Researcher: The target is the mismatch-specific DNA-glycosylase from Micrococcales.

Target sequence: MLPDLLAPGLRAVFCGTAPGLASAARGHYYAGPGNRFWPFLHEAGIVPEPLGPEDDSRVLAHGIGLTDLVKTLAQSHDRGLPYDVPALAAKVAAHRPAWIAFTSKEAGMQAARWLGRPRPGLGEQGWTFEGARVFVLPSPSGRNQGRAAYDGRATRLAWWSELGRLLG

Starting binder sequence: STLEELEQIREEVEAIRGTEMYLPVLLSYLEVLPLMIKNLEKNGIKLTEEEYKAFDDLFKEVQAAVAKYRRENS

Modelled complex:
């Protein structure tokens, strides 16, 4: 499984559901074939230089952390995952990032459900998670492409770019 | 399950057929599929004979898809 990449006071922590088999096998976050996480991070202006999966530990130098809701298994689909939202809450409370960015609607929904809130759409949420502001991103997975729209925007990058603007 | 994960790979690959990402993704799966087996074993997961066959079948399917693509787009 992939270790958490966390430090105190980050600009943002990105949180997915679980690492896929390819990412787990390669030992790096978002390393599945066709995954757009790393290109989006740069194209959205969140990091100043292009990074790849092999650079995942370097995100901390840019004020970015990475974790997942499930740390105990690798799976590319969301079916039957043992989500651990309380563990995420403890990590966010301990590290106090300015933002938590969920890398899919499913990940965001788990956090919202745990707080007793309705299913979220993409974008900035009107609620906080353990003091962090919340953004829900369209999944960067290669499986989440070719759609006509993503909650009213033409591209996934439009949402990633909005987060980039909010992070400053 | 492992078998579900392999089926999801087939679905993903089919969904991107005809896009510019098809060949790069196929080539990347040829690299990572053997690593998936090694990583599962390293983590103490004993693969069944059915699961080993499923990995081998998918690897051969991806190899055949690469060969077919290159013949048709040379």
């Amino acid at each position: 499984m992939l270790p958490d990449l966390l430090a105190p006071g980050l600009r943002a922590v990105f949180c997915g559901t679980a690492p896929g088999l390819a990412s787990a096998a390669r030992g790096h976050y978002y390393a599945g074939p066709g995954n757009r996480f790393w290109p989006f991070l740069h194209e959205a202006g969140i990091v100043p230089e292009p990074l790849g999966p092999e650079d995942d530990s370097r995100v901390l130098a840019h004020g970015i952390g990475l974790t997942d809701l499930v740390k105990t298994l690798a799976q590319s689909h969301d079916r039957g995952l043992p989500y651990d939202v309380p563990a995420l809450a403890a990590k966010v409370a301990a590290h106090r990032p300015a933002w938590i960015a969920f890398t899919s609607k499913e990940a965001g929904m788990q956090a919202a459900r745990w707080l007793g809130r309705p299913r979220p759409g993409l974008g900035e949420q009107g609620w906080t998670f353990e003091g962090a502001r919340v953004f829900v991103l369209p999944s960067p997975s290669g499986r989440n492409q070719g759609r006509a729209a993503y909650d009213g925007r033409a591209t996934r990058l439009a949402w990633w770019s909005e987060l980039g603007r909010l992070l400053g | 399950s492992t078998l579900e994960e392999l089926e999801q790979i087939r679905e993903e690959v089919e969904a991107i057929r005809g896009t510019e990402m098809y060949l790069p993704v196929l080539l990347s799966y040829l690299e990572v599929l053997p690593l998936m087996i090694k990583n599962l074993e390293k983590n103490g997961i004993k693969l069944t004979e059915e699961e080993y066959k499923a990995f081998d079948d998918l690897f051969k399917e991806v190899q055949a898809a690469v060969a077919k693509y290159r013949r048709e787009n040379s």

Modeller: All structures and outcomes here are predictions, with no binding measurements behind them.

Researcher: What do the binder edits E4D, E5V and Y29H do together?

Modeller: In helix 1, E4 forms a salt bridge with target R79, while E5 rests against L21, Q75, S76 and H77 and hydrogen-bonds to S76, including its backbone. Y29, in helix 2, touches target P33. Predicted binding is greatly reduced, with no reliable pose. Valine's side chain cannot hydrogen-bond, but any of the edits could be responsible.

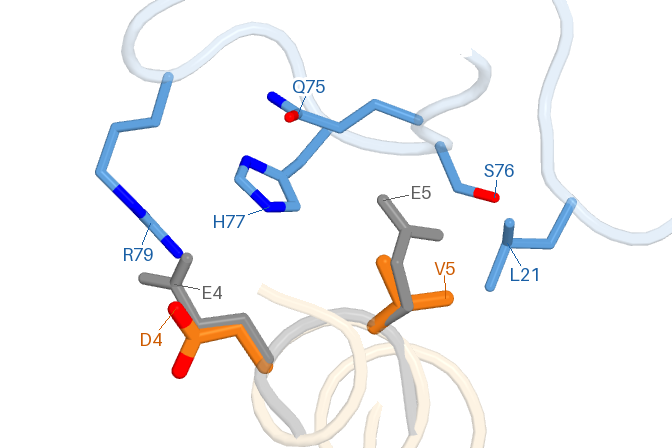
E5V and E4D overlaid on the earlier pose near target S76 and R79, with old side chains gray, new ones orange and target residues blue. Here and below, any dashes link polar atoms that lie close in one sampled model; a bond that most other predictions lack is treated as absent in the text.

Researcher: And E5W alone?

Modeller: It replaces the glutamate bonded to target S76. The modelled interface deteriorates severely, leaving the binder's position uncertain. Tryptophan probably cannot reproduce the carboxylate's hydrogen bonds.

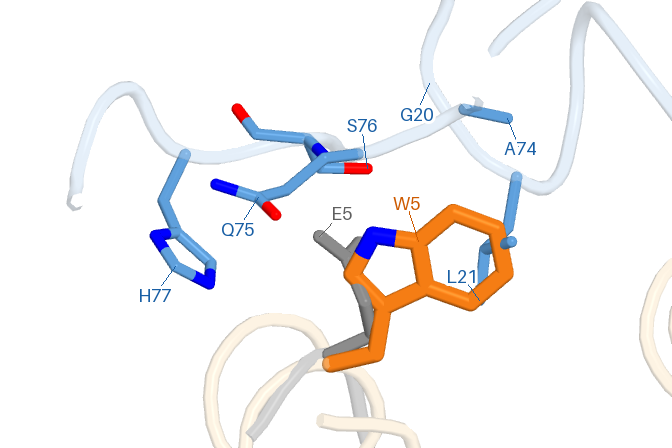
E5W overlaid on the earlier pose, beside target L21 and S76.

Researcher: What about E5R?

Modeller: This reverses the charge facing target S76. It is predicted to diminish binding sharply, and no dependable pose emerges. Arginine donates hydrogen bonds where the site seems to need an acceptor.

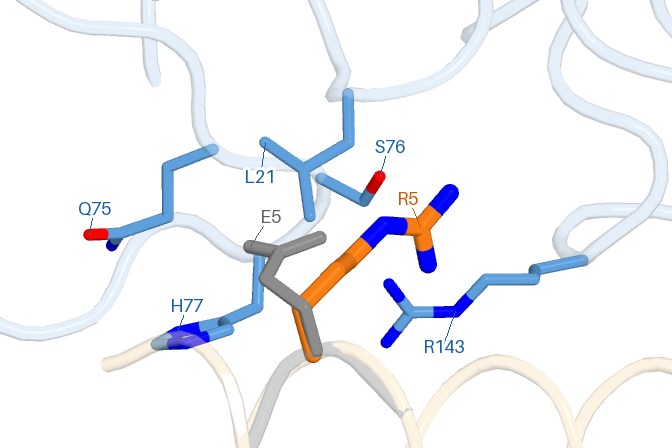
E5R overlaid on the earlier pose, near target S76 and H77.

Researcher: How does I16F fare?

Modeller: I16, in helix 1, touches target Q145. Predicted binding is improved, making this the working design. F16 keeps that contact and reaches G34 and G142. Glycines leave backbone exposed, which a flat ring can plausibly cover.

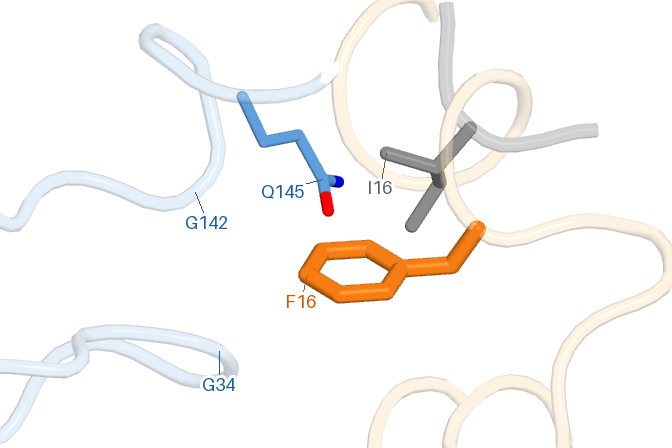
I16F with target G34, G142 and Q145.

Researcher: Suppose we add E5K, Q8R and V32E.

Modeller: E5 bonds to target S76, and Q8 contacts H77 and R143, with a backbone hydrogen bond to the latter. V32, in helix 2, lies against target A22, R26 and P33. The modelled interface deteriorates badly, with no trustworthy pose. Added positive charge near R143, a charge on a largely nonpolar patch and the loss of E5 could all contribute.

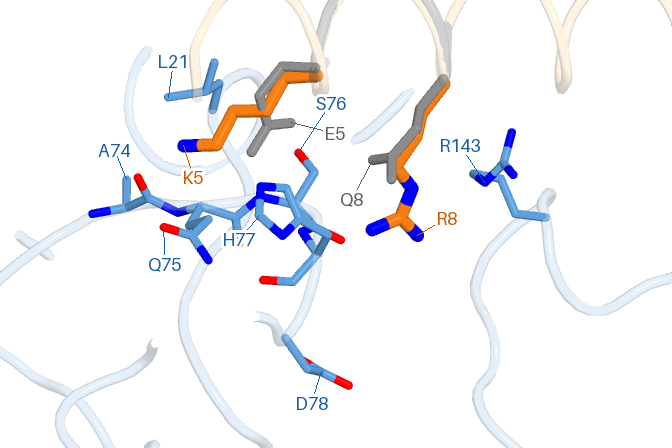
E5K and Q8R overlaid on the earlier pose, near target S76, H77 and R143.

Researcher: What about S1G, Q8E and S28D?

Modeller: S1 grazes target H77, Q8 meets H77 and R143, and S28, in helix 2, hydrogen-bonds to R26 and touches P33. The set is predicted to boost binding and joins the working design. E8 forms salt bridges with target R79 and R143, D28 forms one with R26, and G1 has no lasting contact. Charge pairing probably helps, though the edits are not separated.

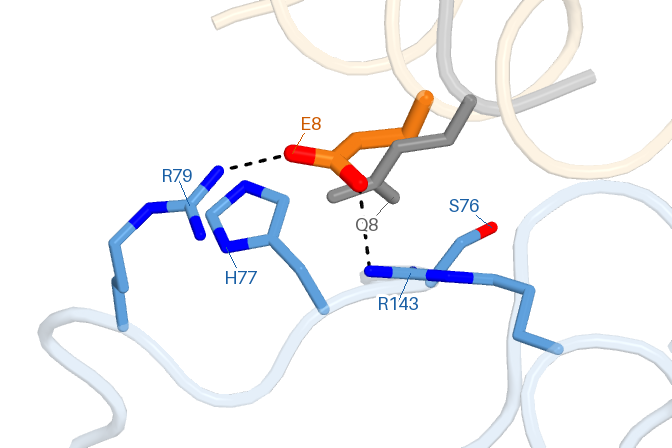
Q8E among target H77, R79 and R143.

Researcher: And E5Q with D28S?

Modeller: These replace the acids paired with target S76 and R26. Predicted binding is strongly reduced. The binder shifts, Q5 keeps only target L21, and S28 hydrogen-bonds to R26. Binder E8 picks up the S76 backbone but loses its bridge to R143. Since serine is tolerated at 28 earlier, E5Q is the likelier cause.

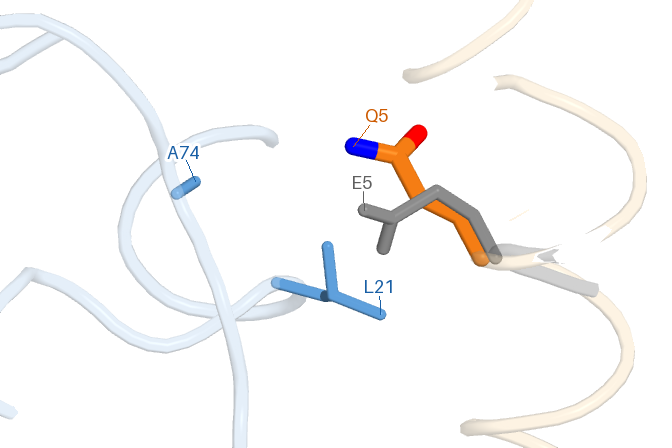
E5Q near target L21 and A74, with the old binder overlaid on the new pose.

Researcher: What does E31D do?

Modeller: E31, in helix 2, forms a salt bridge with target R26. Predicted binding is essentially unchanged, so the working design keeps E31. The shorter aspartate still makes the bridge, suggesting either length serves.

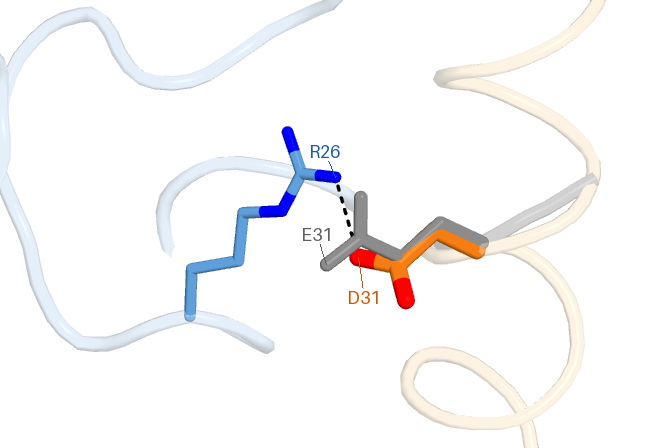
E31D beside target R26.

Researcher: How about E4D, T19D and M36F?

Modeller: E4 pairs with target R79, T19 sits in a loop without steady target contact, and M36, in helix 2, rests on target L21 and A22. The combination is predicted to diminish binding greatly, and no pose is convincing. Aspartate may fall short of R79, or the rigid ring may fit worse than flexible methionine.

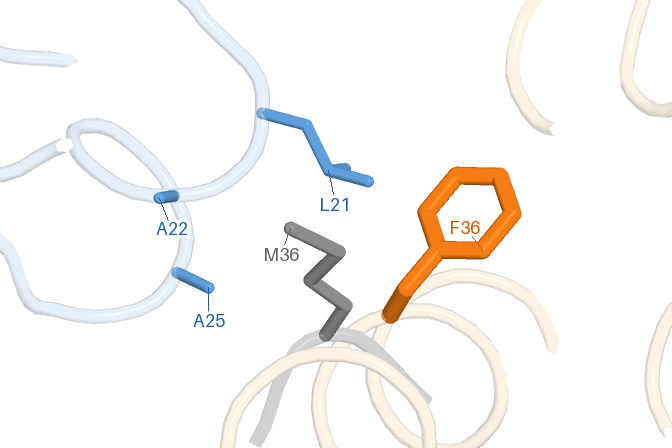
M36F with target L21, A22 and A25.

Researcher: What if the acids trade lengths, with E8D and D28E?

Modeller: E8 bridges target R79 and R143, while D28 bridges R26 and touches P33. The modelled interface deteriorates. D8 keeps R143 but loses R79. E28 retains its partners, yet binder V32 comes away from target P33. Either loss might explain the result.

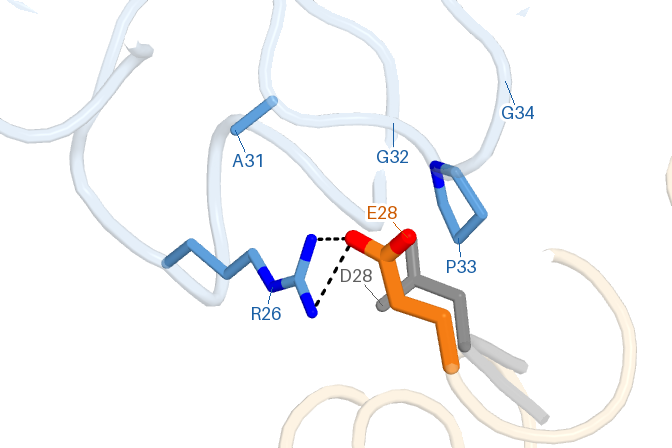
D28E near target R26 and P33.

Researcher: And F59Y?

Modeller: F59, in helix 3, makes no regular contact with the target. Predicted binding stays about the same, and the edit is not kept. Y59 finds no steady partner either, so its hydroxyl probably adds nothing to the interface.

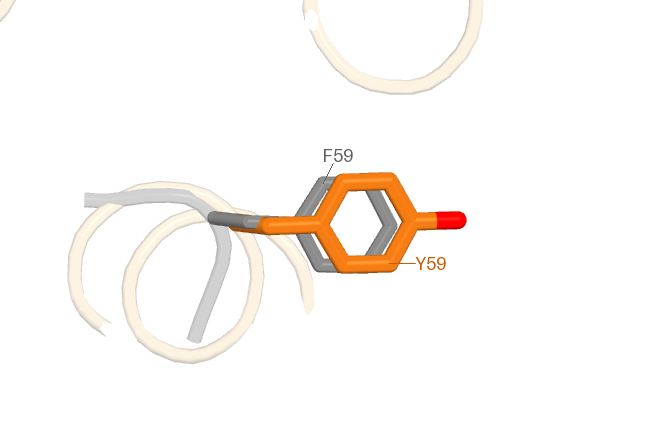
F59Y, with no target residue close enough to show.

Researcher: What happens with E8D and E12I?

Modeller: E8 touches target H77 and bridges R79 and R143, while E12, a helical turn along, lies against R143. Predicted binding is improved, and both edits enter the working design. D8 keeps only R143, salt bridge included, I12 rests on the same arginine, and binder A15 now meets target Q145. Isoleucine may suit arginine's hydrocarbon stem, although it is never tried alone.

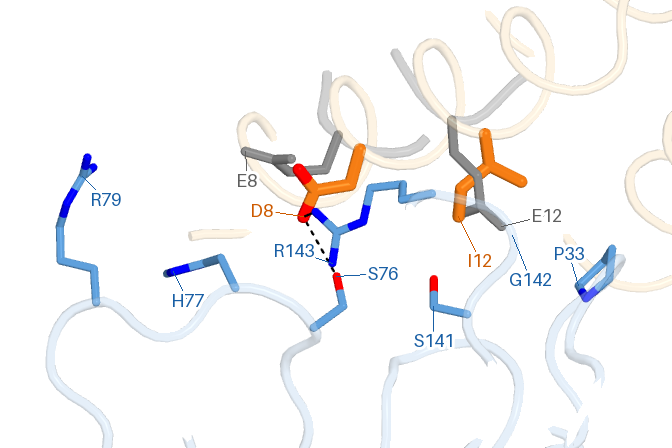
E8D and E12I near target H77, R79 and R143.

Researcher: How do I12W, A15E and N39Q fare?

Modeller: I12 touches target R143, A15 touches Q145, and N39, in helix 2, touches A25. Predicted binding is reduced by a wide margin. W12 spreads onto target P33, G34 and G142, E15 only brushes G142 and Q145, and Q39 adds A24. Meanwhile binder E4 loses a hydrogen bond to target H77, and E5 loses L21 and one bond to S76. The added bulk may lever helix 1 away.

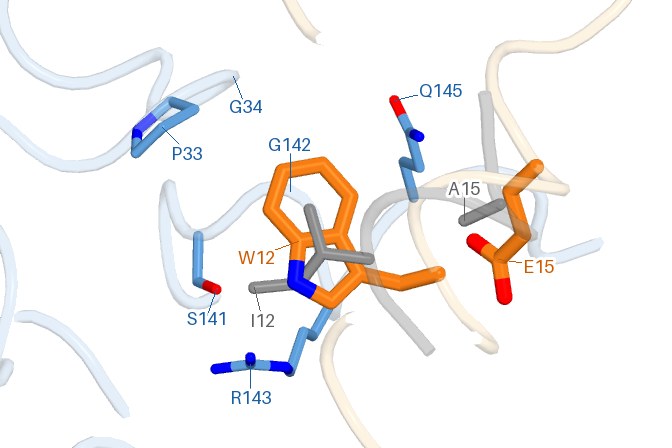
I12W and A15E near target P33, G142, R143 and Q145.

Researcher: What about E4D, Y29Q and E31K?

Modeller: E4 engages target H77 and R79, Y29 rests on P33, and E31 pairs with R26. The modelled interface deteriorates drastically, with no credible pose. Lysine could repel R26, but a shorter acid and a lost ring are suspects too.

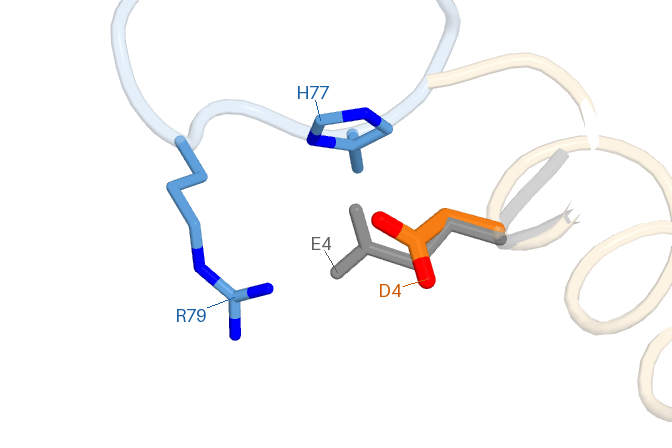
E4D overlaid on the earlier pose, beside target H77 and R79.

Researcher: And I12E with F16I?

Modeller: I12 lies on target R143, and F16 covers G34, G142 and Q145. Restoring the starting residues is predicted to diminish binding. E12 gains a salt bridge with target R143, but I16 merely skims Q145, and binder A15 loses it. The extra charge pair apparently cannot replace the packing.

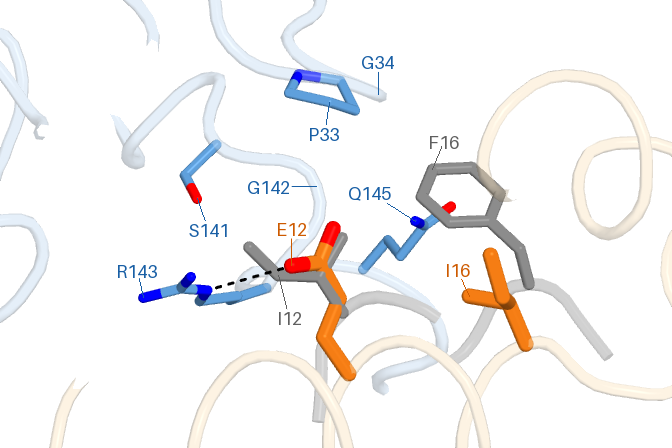
I12E and F16I near target G34, G142, R143 and Q145.

Researcher: What does E5K do by itself?

Modeller: E5 sits against target L21 and Q75 to H77, bonded to S76. Predicted binding is much reduced. The pose moves, K5 touches only target L21, and binder E4 and D8 lose their salt bridges. E5 probably holds helix 1 in register.

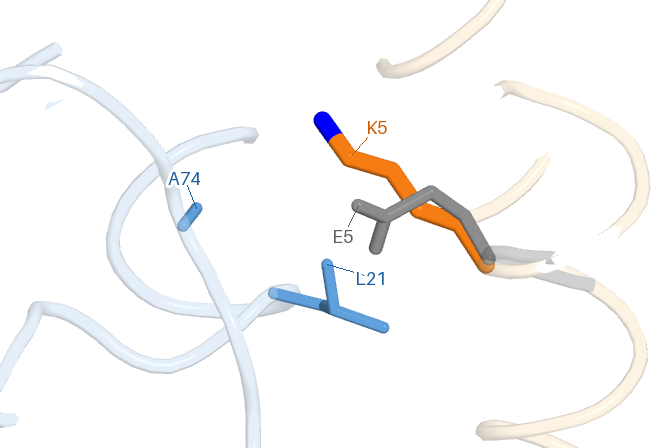
E5K near target L21 and A74, with the old binder overlaid on the new pose.

Researcher: How about E4D, E5R and F16Y?

Modeller: E4 holds target H77 and R79, E5 holds S76, and F16 covers the two glycines and Q145. The modelled interface deteriorates heavily, and placement is uncertain. E5R alone has that effect earlier, so this says little about the other edits.

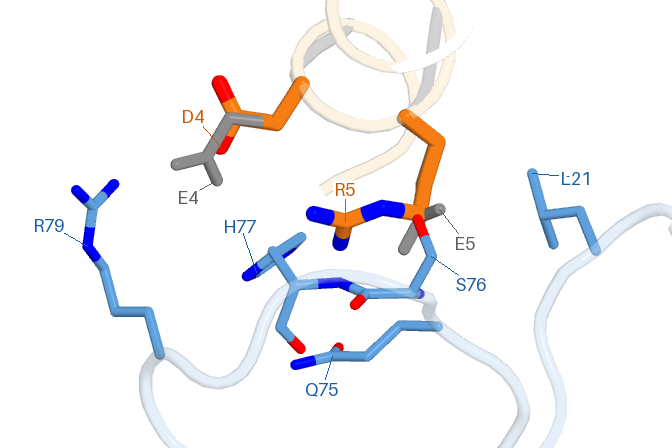
E5R and E4D overlaid on the earlier pose, near target S76, H77 and R79.

Researcher: Which design is best overall?

Modeller: The working design, which differs from the start by S1G, Q8D, E12I, I16F and S28D. Its predicted binding is greatly improved, and its modelled interface is confident.

Final binder sequence: GTLEELEDIREIVEAFRGTEMYLPVLLDYLEVLPLMIKNLEKNGIKLTEEEYKAFDDLFKEVQAAVAKYRRENS

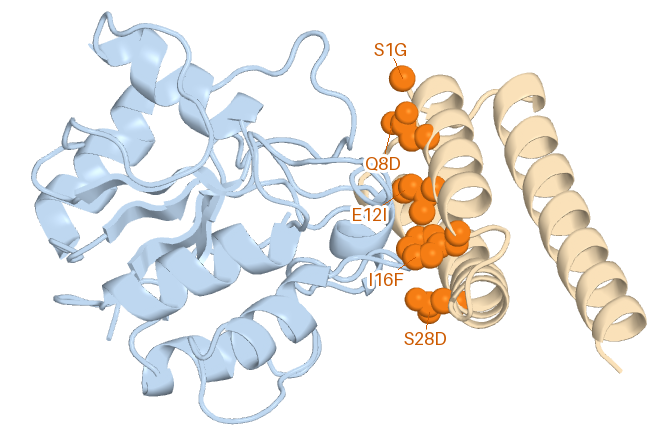
The final complex, with the target pale blue, the binder pale orange and side chains that differ from the start as orange spheres.

Researcher: What does this target want from a binder?

Modeller: The predictions favor glutamate at binder position 5, accepting hydrogen bonds from target S76. Every design replacing it fares far worse. They also favor acids facing the target's arginines: E4 at R79, D8 at R143, and D28 and either acid at 31 against R26.

For packing, they favor F16 over target G34, G142 and Q145 and, less certainly, I12 on R143 with a small A15 nearby. Binder Y29, V32, M36 and N39 cover the target surface formed by L21, A22, A25 and P33, though none is edited alone.

Evidence from combined edits cautions against shortening E4, placing positive charge near the arginines, or adding bulk at 12 and 15, where new contacts may cost the hydrogen bonds made by binder E4 and E5.